# Substitutions in an antibody Fv against a Bursaphelenchus peptidase S8 pro-domain protein

The target is a peptidase S8 pro-domain domain-containing protein from Bursaphelenchus.

Target sequence: MADQVTLKLKEADDNKAKEVAELYGFEVKGESFMESHYFLHYSNPSLTVEQKQTQLEQLNSDPFVHWAKSTSPKSV

Starting Fv, numbered sequentially along each chain: VH: EVQLVESGGGLVQPGGSLRLSCAASGFNIILDFFTWVRQAPGKGLEWIGYINGLVDRTYYASWAKSRSTISRDTSKNTVYLQMGSLRAEDMAVYYCARVIFSGGEYHMAWGQGTTVTVSS VL: AIRMTQSPSSFSASTGDRVTITCQASESSNYPASWYQQKPGKAPKLLIYYNDKLESGVPSRFSGSGSGTDFTLTISSLQPEDFATYYCAQNMPFTRSEGVFGGGTKVEIK

Here is the predicted structure of the unmutated complex.
Amino acid sequence: MADQVTLKLKEADDNKAKEVAELYGFEVKGESFMESHYFLHYSNPSLTVEQKQTQLEQLNSDPFVHWAKSTSPKSV
Amino acid sequence: EVQLVESGGGLVQPGGSLRLSCAASGFNIILDFFTWVRQAPGKGLEWIGYINGLVDRTYYASWAKSRSTISRDTSKNTVYLQMGSLRAEDMAVYYCARVIFSGGEYHMAWGQGTTVTVSS
Amino acid sequence: AIRMTQSPSSFSASTGDRVTITCQASESSNYPASWYQQKPGKAPKLLIYYNDKLESGVPSRFSGSGSGTDFTLTISSLQPEDFATYYCAQNMPFTRSEGVFGGGTKVEIK
Repeated sequence: MADQVTLKLKEADDNKAKEVAELYGFEVKGESFMESHYFLHYSNPSLTVEQKQTQLEQLNSDPFVHWAKSTSPKSV
Repeated sequence: EVQLVESGGGLVQPGGSLRLSCAASGFNIILDFFTWVRQAPGKGLEWIGYINGLVDRTYYASWAKSRSTISRDTSKNTVYLQMGSLRAEDMAVYYCARVIFSGGEYHMAWGQGTTVTVSS
Repeated sequence: AIRMTQSPSSFSASTGDRVTITCQASESSNYPASWYQQKPGKAPKLLIYYNDKLESGVPSRFSGSGSGTDFTLTISSLQPEDFATYYCAQNMPFTRSEGVFGGGTKVEIK
């Protein structure tokens, strides 16, 4: 499974993006590429596909997250 | 079915310490969030701290930080609360709770509680 | 740390009454509120999260509103099973920084 996730926050906030990513086991990759949008990588590349899906679902539960989804063509 | 069972309560001495257990069944605790909450007799709910299973990090209420440790043992599917320097105000029912977001909703499961009595 | 001031601390009501409970945070924040129900001798139960989202299985007579520092739980038509103590909270269940509960509101039968 590819290790990149796209995160959209409800409001643009680079510090919040970093805080949220780290809270759920991700790293922000580079700068915001569009207002409120960030690329994230899984901090632990050794997770199983099932574990990565669970972790992504928890990220989507955060009250400041609008949505987050895998940007990998192998996520299916 | 998801179940949480707290244990380790009982009578303790002032100045002593305790170690409470929260044993989970029906799921593995590897990635889950767990919180400890207490309630003194006739009083409201008081948050103690939680463990973030995704990154294995702990967070504590300011009053608890200096004398509390939350940990887990995934091989025993159990979360722990250790608290030292006990006082009369620590007499309470202690609850653990699991939080997970699934199917677009939060799901929160609570144990039944374990009672800690501090002698005087 | 944020404090949550909950009011009233208790009141008596009859079945069918509209009940309103308020909670005020000591600081304005973007953190949403959650609401819990607790009956004597039982663990708390999550009712509402994200200010106004009902937990699965919670009856539609419960609703939440508010933002910033002021939050409200409403029961549109009180039922016999609703006599309980209610708590607001921030940073729970959201697993963020320091969690905090309000002092509770006991709803008693008149």

All structures and binding outcomes here are computed, not measured.

## VH L to I at position 54 and Y to F at position 59; VL F to P at position 94

With these substitutions, predicted binding rises relative to the starting design. VH I54 keeps leucine's packing against target Y24, Q55 and Q58. VH F59 loses a marginal contact with target L23, and VL P94 gives up packing on target P63. The contacts do not explain the gain, but all three substitutions enter the baseline.

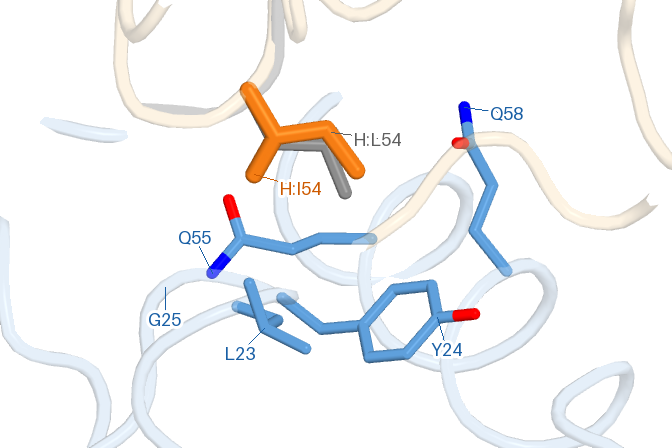
VH L to I at position 54 (old side chain gray, new orange), with target L23, Y24, G25, Q55 and Q58 (blue). Here and below, any dashes link polar atoms that lie close in one sampled model; some don't hold up in repeat predictions, and the text doesn't count them.

## VH G to Y at position 103; VL Y to R at position 50

Swapping in VH Y103 and VL R50 makes a weaker predicted binder. VH Y103 packs on target E57 and hydrogen-bonds to Q53, but loses glycine's backbone bond to E57. VL R50 loses tyrosine's packing on target S61 and P63 and its bond to the S61 backbone. The baseline stands.

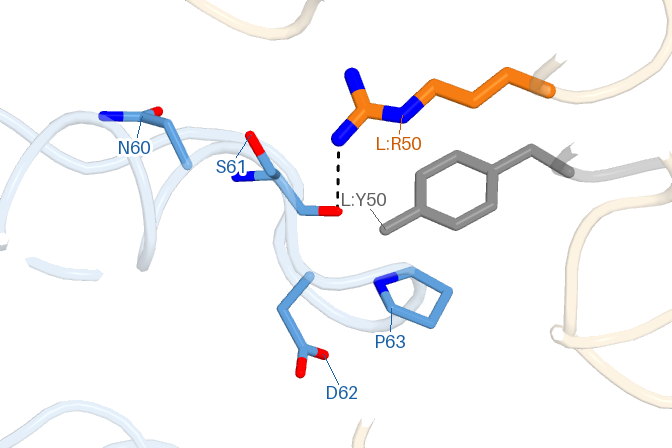
VL Y to R at position 50, with target N60, S61, D62 and P63.

## VH L to G at position 31 and F to H at position 101; VL Y to W at position 31

Introducing these substitutions brings a decline in modelled binding. Lacking a side chain, VH G31 keeps its backbone bond to target Q58 but leaves Q51 and T54 uncovered. VH H101 packs on target S61 but no longer E57, and VL W31 loses a faint contact with target F64. Reduced packing is the likely cost.

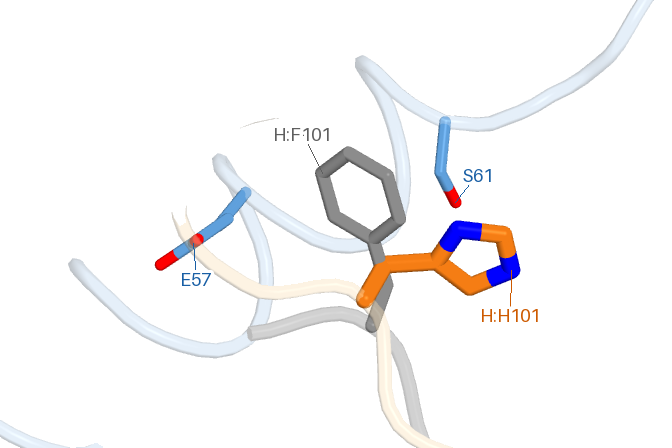
VH F to H at position 101, with target E57 and S61.

## VH I to R at position 54; VL T to V at position 95

Following these substitutions, the predicted complex is far less stable. In the baseline, VH I54 and VL T95 both rest against target Y24. The variant cannot be placed reliably, so a mismatch between charged arginine and isoleucine's packing site is only an inference.

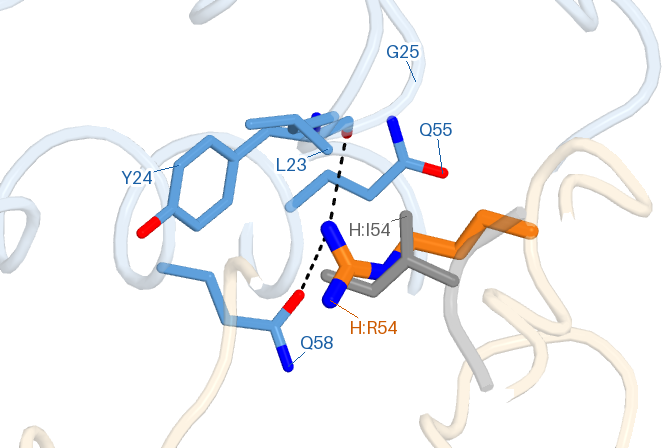
VH I to R at position 54, with target Y24, Q55 and Q58.

## VH L to N at position 31 and S to N at position 102

Predicted engagement wanes with the two asparagines. VH N31 only grazes target Q51, T54 and Q58, where leucine provides packing and a backbone bond, and VH N102 loses a slight contact with target E57. VH position 31 appears to suit a nonpolar side chain, even against polar residues.

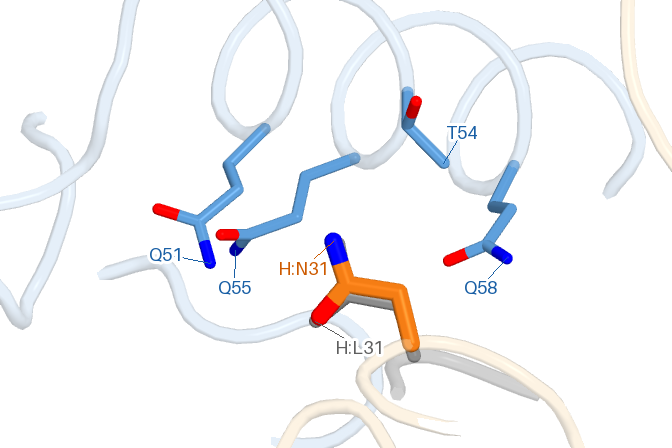
VH L to N at position 31, with target Q51, T54, Q55 and Q58.

## VH I to P at position 30 and I to L at position 54

Per the model, binding falls sharply with VH P30 and L54, and no dependable binding geometry emerges. Baseline VH I30 merely brushes target Q51, but proline may distort CDR-H1. VH L54 packs against target Y24 in the starting design, though it could still share the blame.

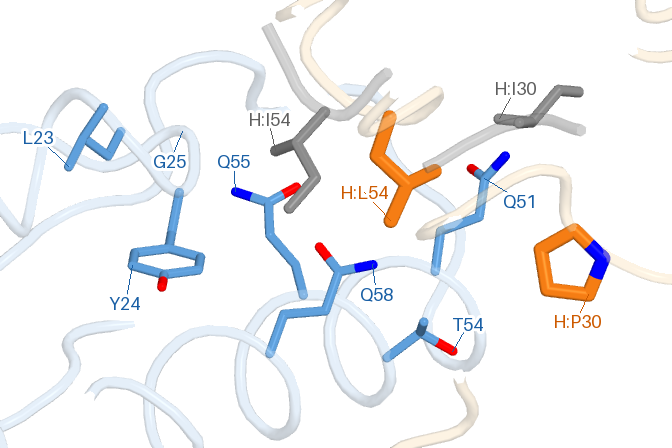
VH I to P at position 30 and I to L at position 54, with target Y24, Q51, T54, Q55 and Q58.

## VH Y to D at position 106; VL T to V at position 95

With VH D106 and VL V95, the Fv ends up a weaker predicted binder. Aspartate loses tyrosine's hydrogen bond and packing with target S61, probably for lack of reach. Valine, though similar to threonine in size, no longer packs on target Y24.

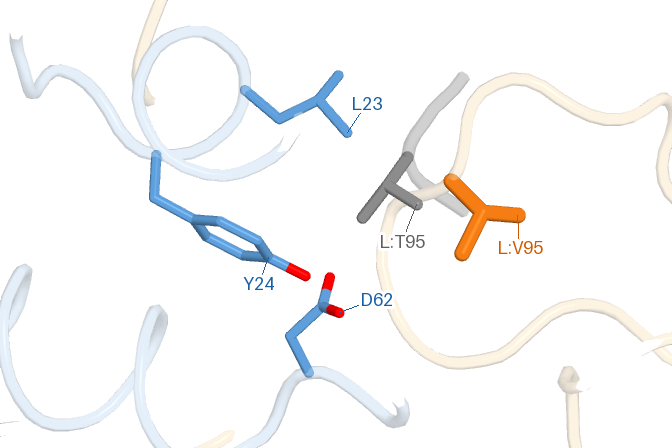
VL T to V at position 95, with target L23, Y24 and D62.

## VL P to W at position 93 and R to H at position 96

Introducing VL W93 and H96 improves predicted binding, and both join the baseline. Histidine keeps arginine's packing on target E19 and L23 without the E19 salt bridge, while tryptophan touches target P63 less than proline does. The benefit may be indirect: VL Y31 now packs on target F64, and VH F101 gains a backbone bond to target Q58 as VH L31 loses one.

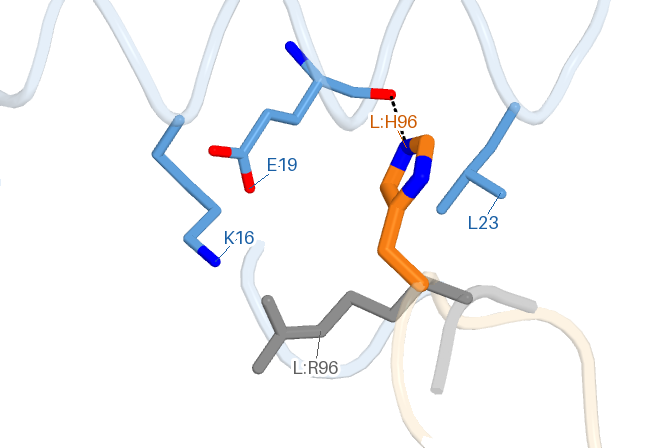
VL R to H at position 96, with target K16, E19 and L23.

## VH F to H at position 101 and E to F at position 105

The modelled complex is far less stable with VH H101 and F105. Histidine retains packing on target S61 but loses E57 and the Q58 backbone bond, while VH F105 only skims S61. Despite some gains elsewhere, bonds from VH G103 to target E57 and VL Y50 to target S61 disappear, suggesting a wider disturbance.

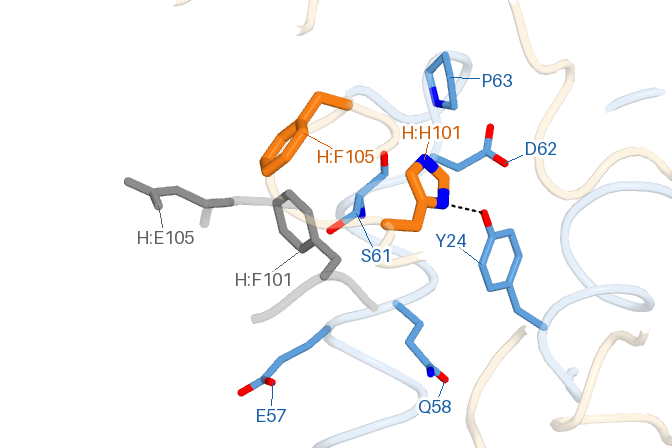
VH F to H at position 101 and E to F at position 105, with target E57, Q58 and S61.

## VL P to S at position 32 and P to D at position 94

Predicted engagement drops steeply with VL S32 and D94, leaving the Fv's placement uncertain. Baseline VL P32 packs on target P63, and VL P94 on target Y24. Polar replacements plausibly sacrifice both nonpolar contact and loop rigidity.

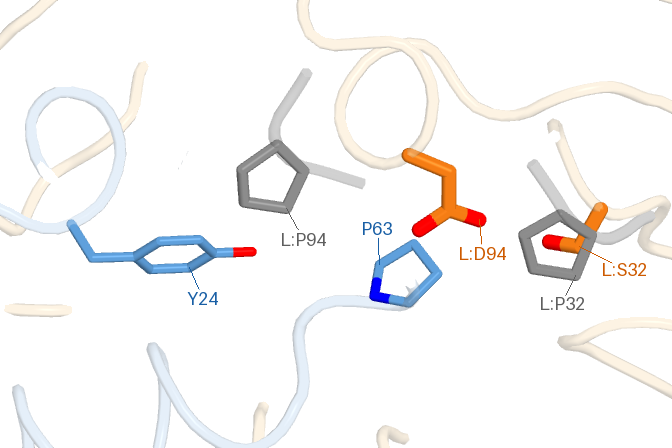
VL P to S at position 32 and P to D at position 94, overlaid on the baseline pose, with target Y24 and P63.

## VH I to L at position 54; VL P to F at position 94

After these reversions, computed binding moves far below the baseline. VH L54 retains target Y24 and Q55 but loses Q58, and VL F94 packs on target P63 instead of Y24. This suggests that isoleucine's branching, proline's fit or both matter.

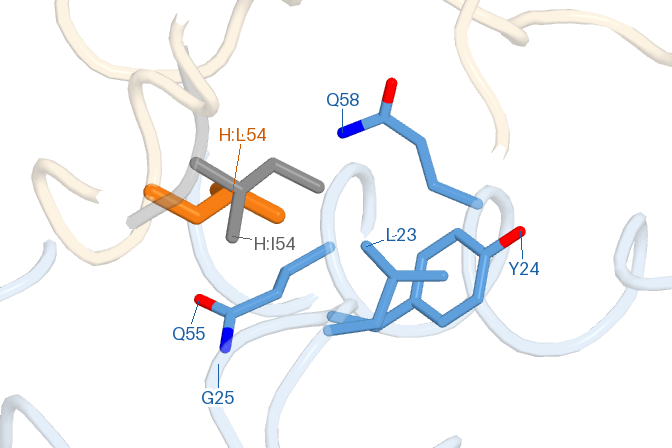
VH I to L at position 54, with target Y24, Q55 and Q58.

## VH I to S at position 100 and G to R at position 103; VL P to F at position 94

Swapping in these residues yields a weaker predicted binder. VH S100 loses a glancing contact with target Q58, VH R103 loses the backbone bond to target E57, and VL F94 again trades target Y24 for P63. Their effects cannot be separated.

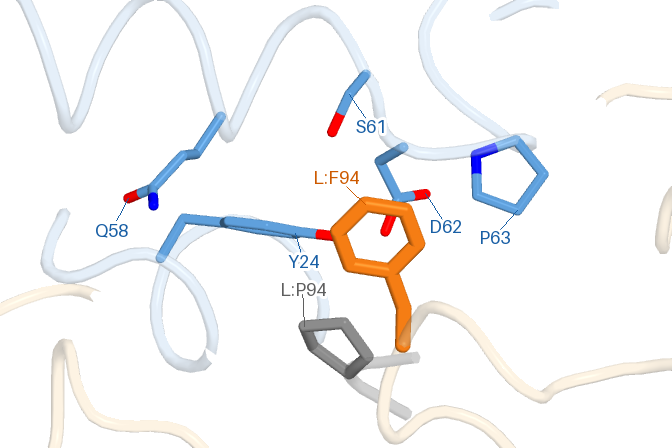
VL P to F at position 94, with target Y24, D62 and P63.

## VH F to L at position 101; VL Y to W at position 50

Introducing VH L101 and VL W50 improves modelled binding, and both are carried forward. Leucine packs on target Y24, Q58 and S61, whereas phenylalanine covers E57 and S61. Tryptophan exchanges tyrosine's bond to the target S61 backbone for packing on P63. The backbones of VH S102 and G104 gain bonds to target S61, and VH L31 regains its bond to target Q58, suggesting a closer fit.

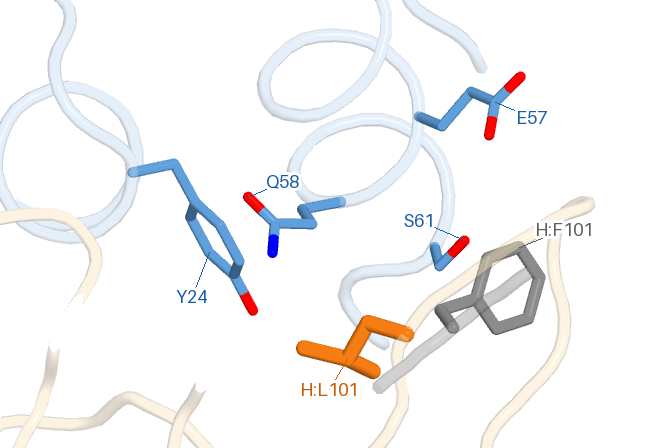
VH F to L at position 101, with target Y24, E57, Q58 and S61.

## VH L to Q at position 101; VL P to W at position 94

Following these substitutions, the predicted complex is much less stable. VH Q101 hydrogen-bonds to the target Q58 backbone but loses packing on Y24 and Q58. VL W94 exchanges a faint contact with target L23 for packing on P63 and F64, while VL W93 loses P63, perhaps through crowding.

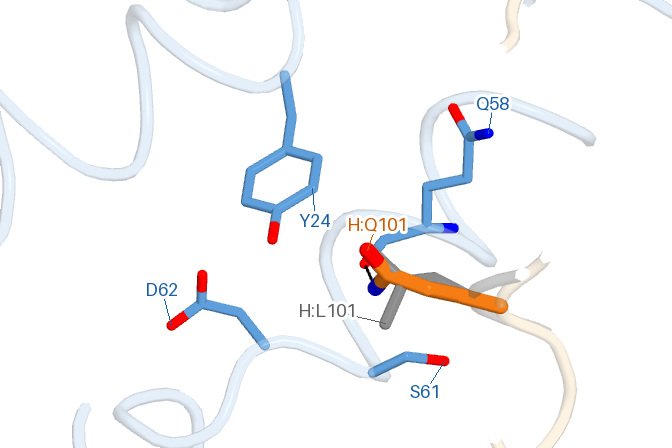
VH L to Q at position 101, with target Y24, Q58, S61 and D62.

## VH L to A at position 101 and S to G at position 102

Modelled engagement wanes greatly with VH A101 and G102. Alanine loses target Y24 and scarcely reaches Q58 and S61. Glycine keeps the backbone bond to target S61 but lacks serine's hydroxyl for bonding to E57. Both residues appear too small.

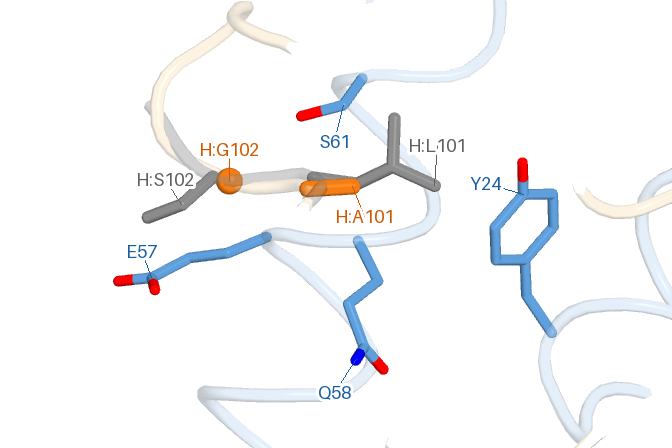
VH L to A at position 101 and S to G at position 102, with target Y24, E57, Q58 and S61.

## VH N to L at position 52 and R to G at position 57

Per the model, binding falls steeply with VH L52 and G57, and the bound arrangement is unresolved. Leucine's side chain cannot reproduce asparagine's hydrogen bond to the target L23 backbone. That may matter more than arginine's slight contact with target E22, although neither substitution is tested alone.

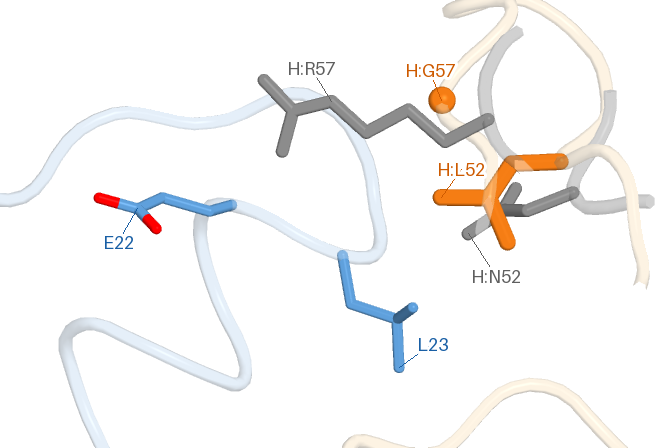
VH N to L at position 52 and R to G at position 57, with target E22 and L23.

## VL Y to W at position 31 and H to R at position 96

With VL W31 and R96 swapped in, the Fv is expected to bind much like the baseline, which is retained. Either aromatic residue packs on target F64. Arginine preserves packing on target E19 and L23 and adds a salt bridge to E22, without evident net benefit.

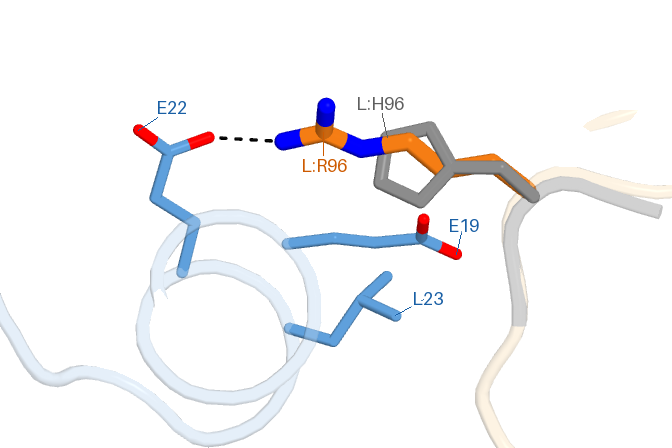
VL H to R at position 96, with target E19, E22 and L23.

## The resulting design and what the predictions favor

The best design carries VH I54, F59 and L101 with VL W50, W93, P94 and H96. Its predicted binding is far better than the starting design's, with moderate confidence in the interface.

Final sequence: VH: EVQLVESGGGLVQPGGSLRLSCAASGFNIILDFFTWVRQAPGKGLEWIGYINGIVDRTFYASWAKSRSTISRDTSKNTVYLQMGSLRAEDMAVYYCARVILSGGEYHMAWGQGTTVTVSS VL: AIRMTQSPSSFSASTGDRVTITCQASESSNYPASWYQQKPGKAPKLLIYWNDKLESGVPSRFSGSGSGTDFTLTISSLQPEDFATYYCAQNMWPTHSEGVFGGGTKVEIK

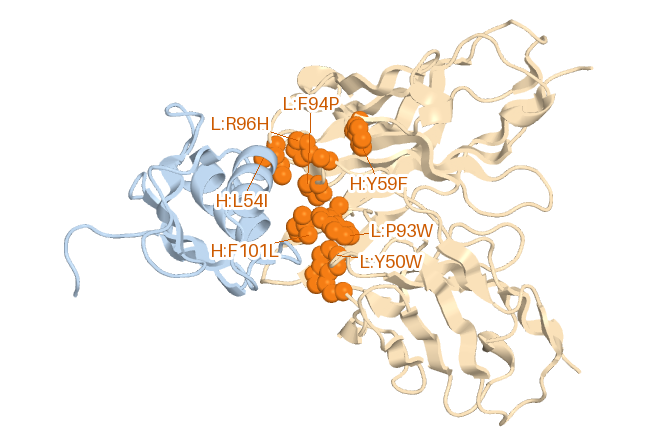
The final complex, with the target pale blue, the Fv pale orange and substituted side chains as orange spheres.

The predictions favor branched aliphatic side chains against the target helices: VH I54 and L101 around target Y24 and Q58, and VH L31 on target Q51 and T54. They favor rings against the target loop, with VL P32, W50 and W93 on P63 and an aromatic VL position 31 on F64. Small residues supply hydrogen bonds, from VH N52 to target L23, VH S102 to target E57 and S61, and VH G104 to target S61. VL position 96 accepts histidine or arginine against target E19 and L23.

Because the substitutions come in groups, individual assignments remain inferences. The predictions disfavor polar or very small residues at VH 31 and 101, arginine at VH 54, bulk at VH 103, and replacement of VH N52 or the prolines at VL 32 and 94.